User: The target is the bacterial large ribosomal subunit protein uL22: MEAICRARYLKISQKKMIRFINVVRGRRLDLVLEYLDTLPHKGAKYLAKALRSAYANLVNNKGSKAKMSEVFVKDIAVNQAFSLKRVMPRARGSADIIRRRFCSLYVVVSDELNSVKG

The starting nanobody, numbered sequentially like the target, is: QVQLVESGGGLVQSGDSLRLSCTASGRTLSNFLVGWYRQAPGKRRELVADINTSGGIAYADSVKGRFTISRDNTKDTVYLQMNSLKPEDTAVYYCNAGDLYYGDNYWGKGTQVTVSS

The predicted pose of the binder on its target:
Amino acid sequence: MEAICRARYLKISQKKMIRFINVVRGRRLDLVLEYLDTLPHKGAKYLAKALRSAYANLVNNKGSKAKMSEVFVKDIAVNQAFSLKRVMPRARGSADIIRRRFCSLYVVVSDELNSVKG
Amino acid sequence: QVQLVESGGGLVQSGDSLRLSCTASGRTLSNFLVGWYRQAPGKRRELVADINTSGGIAYADSVKGRFTISRDNTKDTVYLQMNSLKPEDTAVYYCNAGDLYYGDNYWGKGTQVTVSS
Repeated sequence: MEAICRARYLKISQKKMIRFINVVRGRRLDLVLEYLDTLPHKGAKYLAKALRSAYANLVNNKGSKAKMSEVFVKDIAVNQAFSLKRVMPRARGSADIIRRRFCSLYVVVSDELNSVKG
Repeated sequence: QVQLVESGGGLVQSGDSLRLSCTASGRTLSNFLVGWYRQAPGKRRELVADINTSGGIAYADSVKGRFTISRDNTKDTVYLQMNSLKPEDTAVYYCNAGDLYYGDNYWGKGTQVTVSS
């Protein structure tokens, strides 16, 4: 069985999130979550939340009886969701443009022992 | 910058043991997820054994009971003890170290293990 989570509108760039998902892909869920929970940065928090949501879907919606120690991060993908251009007014009528980047995260967990095909 | 060096590979007979080592240069492995992967010719790379920062350990079913991963933080080394080797264990074995604080991901160049019948 496998289950997904899609997390949208994460206030972190795709570029930054990609670094974290490449470490996590294919590893056992319990080991990854234990590590993520020790970290103070928001990338770890977004990723841990998405992984827990996918696991809850696996158990509650797919009916899996697997413990987290029997579940793997089958895949993770991140896409740039959108960016907001924000005008920051400056004195004397000038303005700066600020770009706020968001990403979306797609997480797959599975209770079957499949390596990431690569 | 971290470089991983695997050692301990070789040619052995079925039933023999080997011990692989993965040593980091320039940084400690204590803050890394460290995994042993293997890739046989024509096959995809697969995770064999994994150890996290708190000492949590996972094995692939195909090696459980025969392989043991361990970490020695005083030597910045992660070991894979491979007992009761079989011809199907023949592969290049790679060490991987992942850091979730900075998102760094490092691979060694691999060490060949060949098990003849």

All structures and binding outcomes here are computed, not measured.

Before I order the nanobody with p.Gly56Ser and p.Gly98Ala, tell me: are these swaps predicted to hurt binding?

Model: Yes, predicted binding suffers badly. Gly56 in CDR2 grazes target Leu31, and Gly98 in CDR3 grazes target Val23 and Tyr35. The variant has no reliable pose, so neither swap can be singled out.

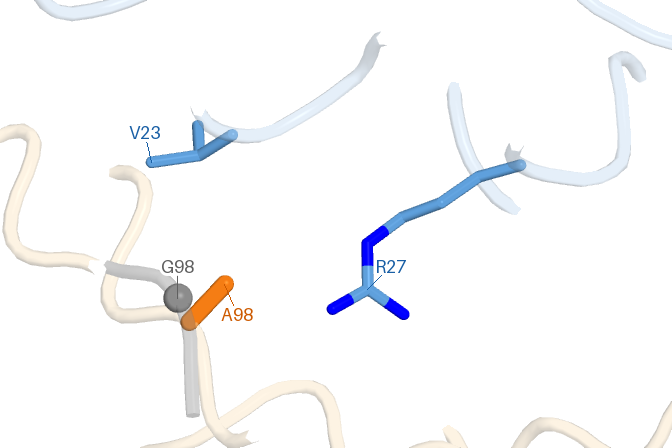
p.Gly98Ala near target Val23 and Arg27, with the old side chain gray, the new one orange and target residues blue. Dashes in these pictures mark polar contacts in a single prediction; a bond that most other predictions lack is treated as absent in the text.

User: True or false: p.Phe32Val with p.Leu33Val would boost predicted affinity.

Model: False; it drops sharply, and the model cannot place the variant confidently. In CDR1, Phe32 only brushes target Tyr35, while Leu33 rests against target Arg27 and Tyr35. Valine may be too short to preserve that fit.

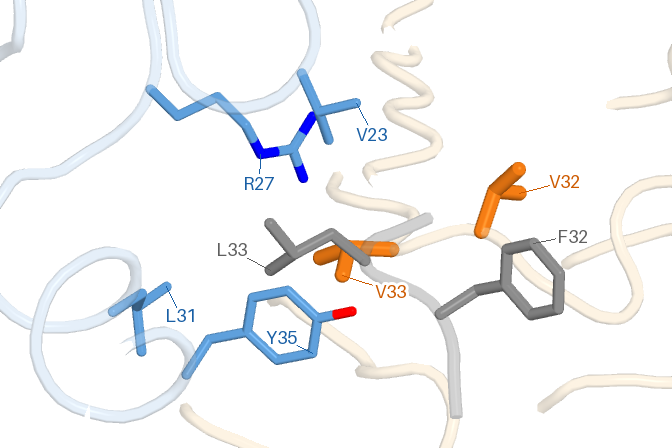
p.Phe32Val and p.Leu33Val with target Arg27, Leu31 and Tyr35.

User: Is the variant with p.Asp50Glu and p.Asp99Val a stronger predicted binder than the baseline, the best design so far?

Model: No, it is predicted to be far weaker, with no dependable pose. Asp50 in CDR2 forms a salt bridge with target Arg27 and touches target Leu31; Asp99 in CDR3 skims target Val23 and Tyr35. Glutamate keeps the charge but lengthens its reach, while valine removes a charge. Either could matter.

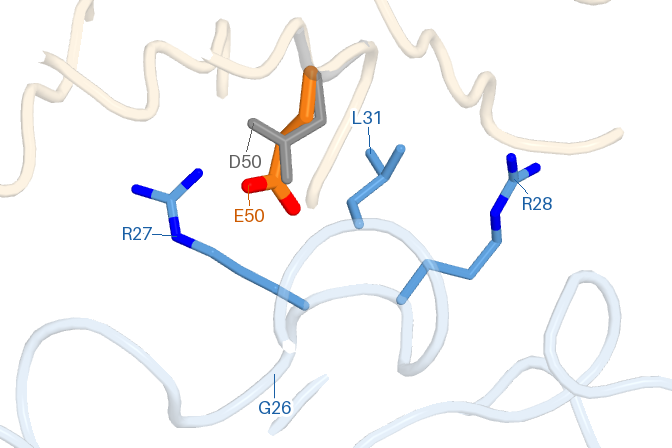
p.Asp50Glu, laid onto the earlier pose, with target Arg27, Arg28 and Leu31.

User: I wonder whether p.Ser54Lys with p.Tyr101Arg makes a weaker binder.

Model: Not weaker; stronger, in fact, by prediction, and both swaps enter the baseline. In CDR2, Ser54 hardly reaches target Glu34, whereas lysine lies against it, plausibly helped by their opposite charges. In CDR3, Arg101 keeps tyrosine's contact with target Leu39 but loses the one with Pro40 and the backbone hydrogen bond to His41. The binder's Asp99 gains a hydrogen bond to target Tyr35. The credit belongs to the pair.

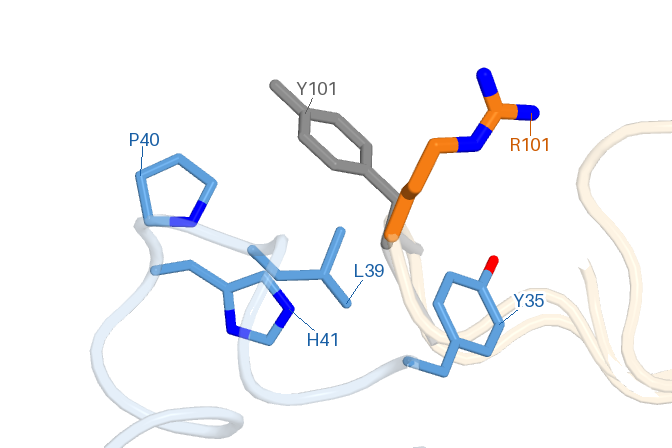
p.Tyr101Arg with target Tyr35, Leu39, Pro40 and His41.

User: Characterise the effect of p.Tyr102Ser.

Model: Very unfavourable: predicted binding suffers greatly. Tyr102 in CDR3 makes a backbone hydrogen bond to target Arg19, while serine only grazes target Arg19 and Phe20. The binder's Asn52 also loses its bond to the backbone of target Leu31. Tyrosine's ring may help hold the loop in position.

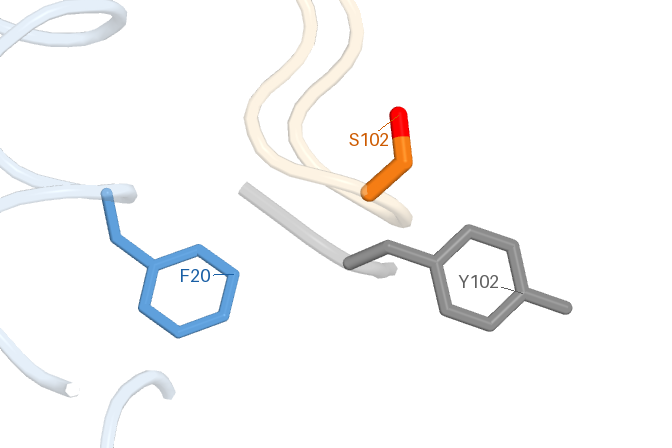
p.Tyr102Ser beside target Phe20.

User: I need a binder at least as good as the baseline. Does p.Gly56Leu clear that bar?

Model: Yes, it surpasses it in the predictions and is carried forward. Glycine scarcely meets target Leu31, but leucine settles against both Asp30 and Leu31 on that helix. Burying a nonpolar side chain against the target's leucine probably explains the gain.

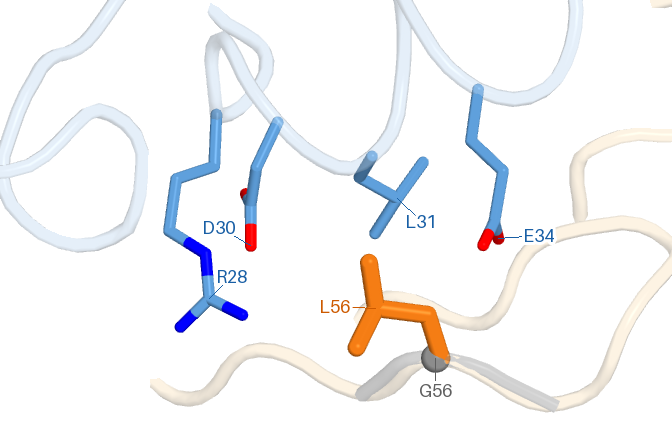
p.Gly56Leu with target Asp30, Leu31 and Glu34.

User: Before I order p.Ile57Gln with p.Leu100Ile, do they hurt binding?

Model: Yes, predicted binding suffers severely. Position 57 in CDR2 keeps its backbone hydrogen bond to target Arg28. Leu100 in CDR3 nestles among target Phe20, Val23, Val24, Tyr35 and Leu36; isoleucine keeps only Phe20 and Tyr35, adds Leu39 and loses the backbone bond to target His41. The binder's Asn31 bond to target Tyr35 and Asp104 salt bridge to target Arg19 also disappear. Isoleucine's earlier branch may fit this hydrophobic patch poorly, though the glutamine could contribute.

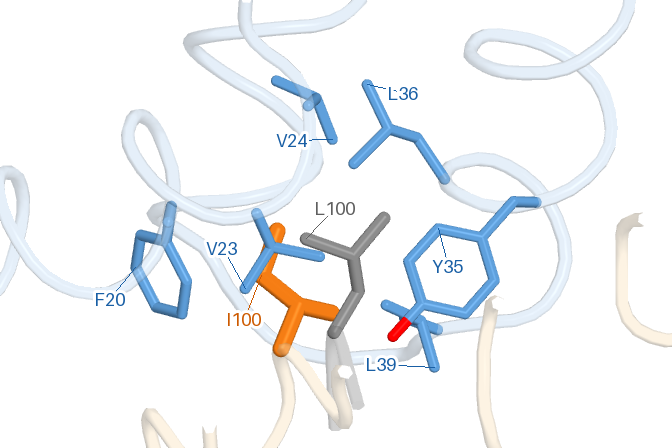
p.Leu100Ile among target Phe20, Val23, Val24, Tyr35, Leu36 and Leu39.

User: True or false: p.Asp104Glu would boost affinity.

Model: False; predicted affinity stays about level, and the baseline keeps aspartate. Asp104 in CDR3 forms a salt bridge with target Arg19, whereas glutamate only skims target Arg19 and Val23. That bridge seems dispensable, at least while the negative charge remains.

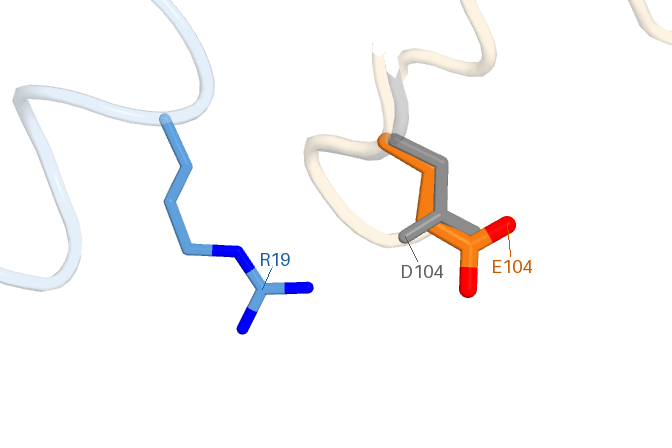
p.Asp104Glu beside target Arg19.

User: Is p.Leu56Ala a stronger binder than the baseline?

Model: No, it is modelled as weaker. Alanine still touches target Leu31 but no longer reaches Asp30. The binder's framework Leu47 loses contact with target Arg27, although its Asn105 gains a hydrogen bond to the backbone of target Asn22. A methyl group apparently covers too little of the helix.

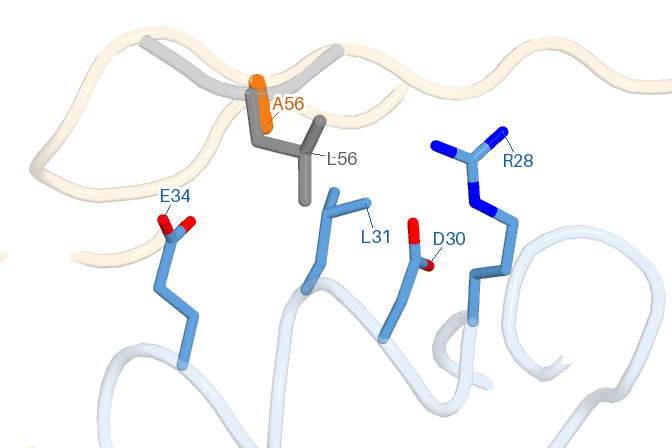
p.Leu56Ala with target Asp30, Leu31 and Glu34.

User: Might you tell me if p.Asn96Val with p.Tyr102Trp weakens binding?

Model: Yes, it makes a much weaker predicted binder. Asn96 in CDR3 hydrogen-bonds to target Arg27, which valine's side chain cannot do. Tryptophan retains the backbone bond to target Arg19. Among other shifts, the binder's Asp99 loses its bond to target Tyr35, and its Leu100 trades target Val24 for Leu39. Depriving Arg27 of a polar partner is a plausible cause, but tryptophan's bulk is another.

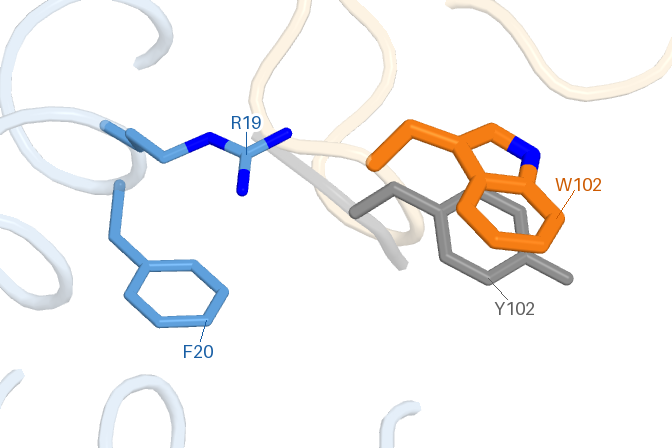
p.Tyr102Trp with target Arg19 and Phe20.

User: Characterise the effect of p.Gly35Asn with p.Asp99Ser.

Model: Strongly unfavourable: predicted binding suffers, and no trustworthy pose emerges. Gly35 in CDR1 sits just within reach of target Arg27, and Asp99 hydrogen-bonds to target Tyr35. Asparagine might crowd the arginine, or serine might be too short for the bond.

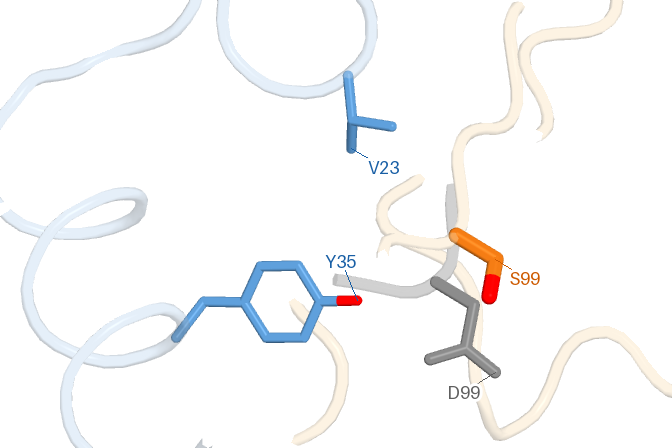
p.Asp99Ser with target Val23 and Tyr35.

User: I need to at least match the baseline. Does p.Ala58Gly manage that?

Model: No, its predicted binding falls far short. Ala58 in CDR2 leans on target Arg28, while glycine makes only glancing contact with target Arg28 and Leu31. Losing one methyl group probably costs both a snug fit and some backbone rigidity.

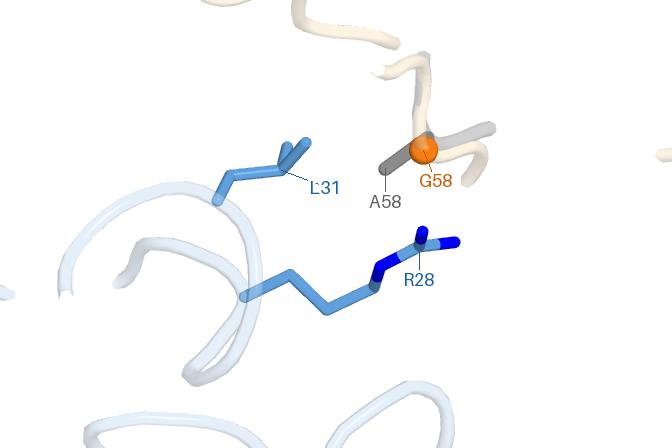
p.Ala58Gly with target Arg28 and Leu31.

User: Before p.Ile51Asn with p.Asp99Ile goes on the order sheet, does the pair hurt binding?

Model: Yes, predicted binding suffers heavily, and the pose is uncertain. Ile51 in CDR2 hardly meets target Leu31, but this position usually faces the nanobody's core, where asparagine would be unwelcome. Isoleucine at 99 cannot supply aspartate's hydrogen bond to target Tyr35. The two effects cannot be separated.

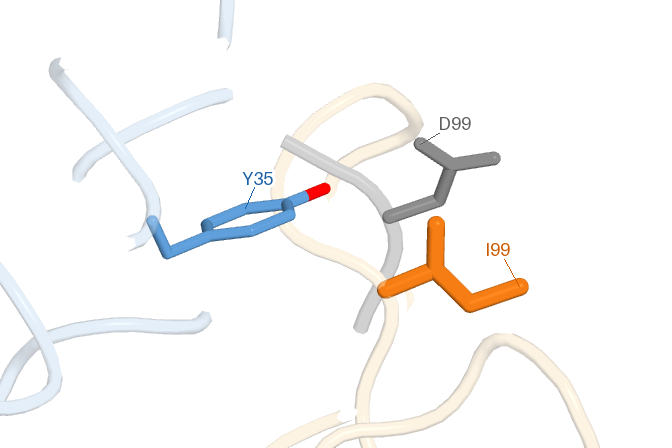
p.Asp99Ile beside target Tyr35.

User: True or false: p.Gly103Thr would raise affinity.

Model: False; predicted affinity falls steeply. Gly103 in CDR3 only brushes target Arg19, Phe20 and Val23. Threonine adds a hydrogen bond to Arg19 and sits against Arg19 and Phe20. However, the binder's Asn31 and Asp99 both lose their bonds to target Tyr35, and its Leu100 shifts from target Val24 to Leu39. The local gain seems to displace the loop from more valuable contacts.

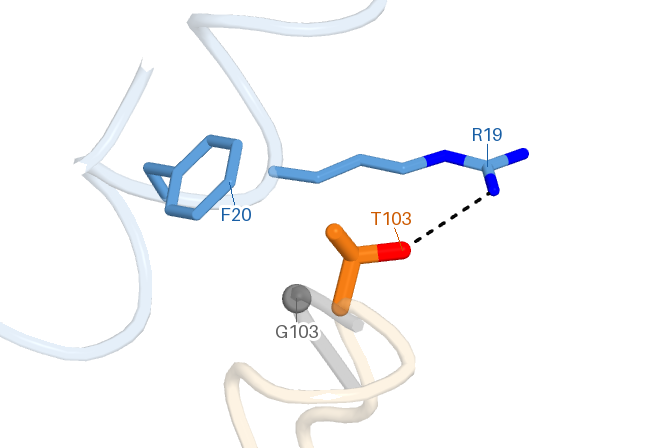
p.Gly103Thr with target Arg19 and Phe20.

User: Is the variant with p.Asp50Trp and p.Asn52Arg stronger than the baseline?

Model: No, it is predicted to be far weaker, without a credible pose. Tryptophan cannot make Asp50's salt bridge to target Arg27. Asn52 in CDR2 hydrogen-bonds to target Glu34 and the backbone of target Leu31, a close fit that arginine may be too long for. Together the swaps add bulk and make the surface near Arg27 more positive.

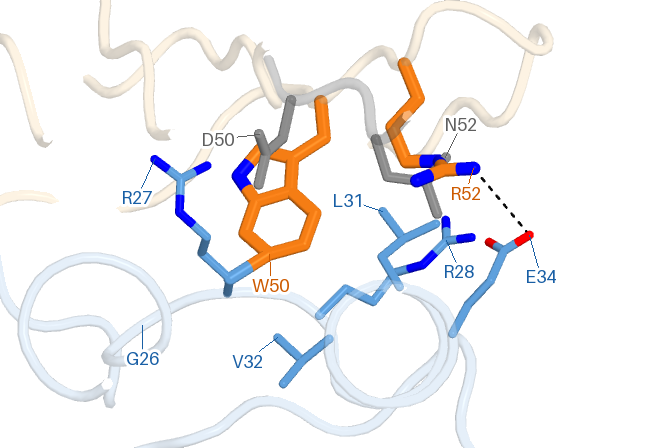
p.Asp50Trp and p.Asn52Arg with target Arg27, Leu31 and Glu34.

User: I wonder whether p.Val34Gln with p.Leu56Lys weakens binding.

Model: Yes, the prediction is a weaker binder. Position 34 in CDR1 grazes target Arg27 either way. Lys56 keeps contact with target Leu31 and forms salt bridges with target Asp30 and Glu34. Among other changes, the binder's Asn52 loses its bond to the backbone of target Leu31, and its Leu100 leaves target Phe20. Exposed salt bridges may not repay those losses, or glutamine may disturb the nanobody's core.

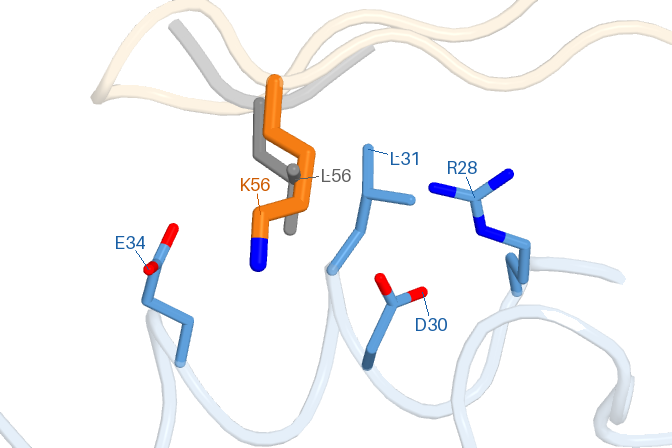
p.Leu56Lys with target Asp30, Leu31 and Glu34.

User: Characterise the effect of p.Gly98Phe with p.Tyr102Phe.

Model: Highly unfavourable: predicted binding suffers, and the model finds no convincing placement. Phenylalanine at 102 removes only a hydroxyl from the residue whose backbone bonds to target Arg19. At 98 it introduces a whole ring beside target Val23 and Tyr35. Crowding there would also fit the earlier alanine result, but neither trial isolates position 98.

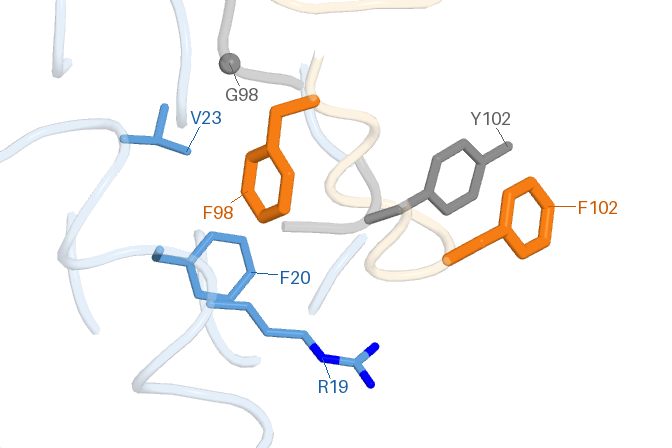
p.Gly98Phe and p.Tyr102Phe with target Arg19, Phe20 and Val23.

User: I need something no worse than the baseline. Does p.Leu100Pro clear that bar?

Model: No, it falls far short in the predictions. Proline still touches target Phe20, Val23 and Tyr35, but loses Val24, Leu36 and the backbone hydrogen bonds to Tyr35 and His41. The binder's Asn31, Asn52 and Tyr102 each lose a hydrogen bond too. Proline has no backbone NH and, like isoleucine, seems unable to fill the patch as leucine does.

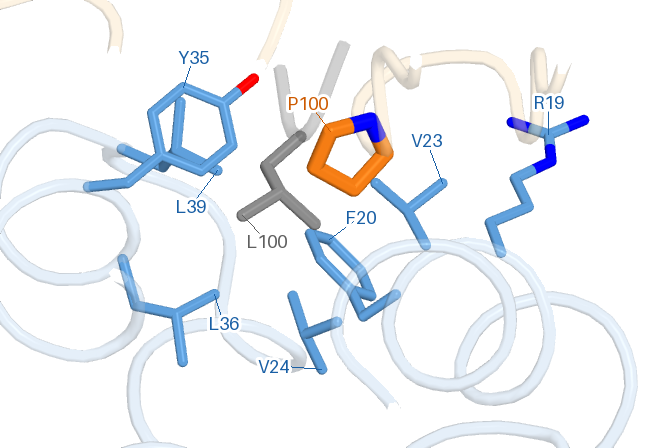
p.Leu100Pro among target Phe20, Val23, Val24, Tyr35 and Leu36.

User: Before I order p.Thr53Pro, does it hurt binding?

Model: No, it is actually predicted to help, and it joins the baseline. Both threonine and proline rest against target Tyr35 from CDR2, and the binder's Ala58 gains contact with target Leu31. The contacts change too little to explain much; proline may stiffen the loop in a suitable shape.

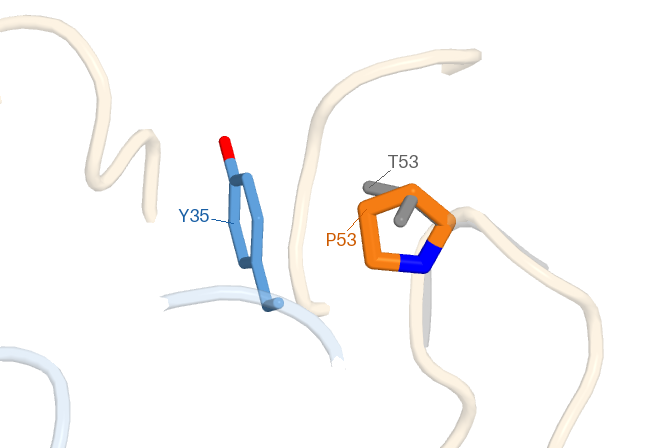
p.Thr53Pro beside target Tyr35.

User: Which design is best overall?

Model: The one carrying p.Thr53Pro, p.Ser54Lys, p.Gly56Leu and p.Tyr101Arg. Its predicted binding is far better than the starting nanobody's, and its interface is modelled with confidence.

Its sequence is: QVQLVESGGGLVQSGDSLRLSCTASGRTLSNFLVGWYRQAPGKRRELVADINPKGLIAYADSVKGRFTISRDNTKDTVYLQMNSLKPEDTAVYYCNAGDLRYGDNYWGKGTQVTVSS

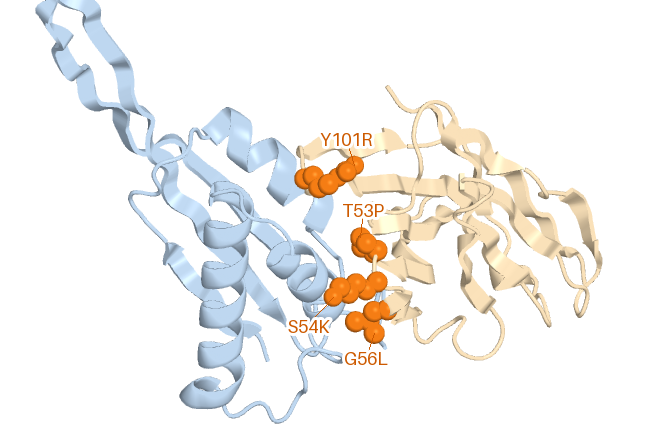
The final complex, with the target pale blue, the binder pale orange and side chains that differ from the start as orange spheres.

User: What does this target want from a binder?

Model: The predictions favour a close fit to its helical face. In CDR3, that means leucine at 100 in the hydrophobic patch of target Phe20, Val23, Val24, Tyr35 and Leu36, with tyrosine at 102 and glycine at 103 near target Arg19. Position 104 accepts either acidic residue.

In CDR2, they favour proline at 53 against target Tyr35, leucine at 56 over target Asp30 and Leu31, and alanine at 58 against target Arg28. Lys54 beside target Glu34 and Arg101 beside target Leu39 are supported as a pair.

Short polar side chains also look worth keeping: Asp50 and Asn96 for target Arg27, Asn52 for target Leu31 and Glu34, and Asp99 for target Tyr35. So does Leu33, against target Arg27 and Tyr35. These are less certain, since each changes only alongside another swap.

The predictions argue against shrinking positions 56, 58 or 102, reshaping Leu100, enlarging Gly103 and, more tentatively, enlarging Gly35 or Gly98. Above all, they discourage gaining a new hydrogen bond or salt bridge at the expense of the existing fit around target Leu31 and Tyr35.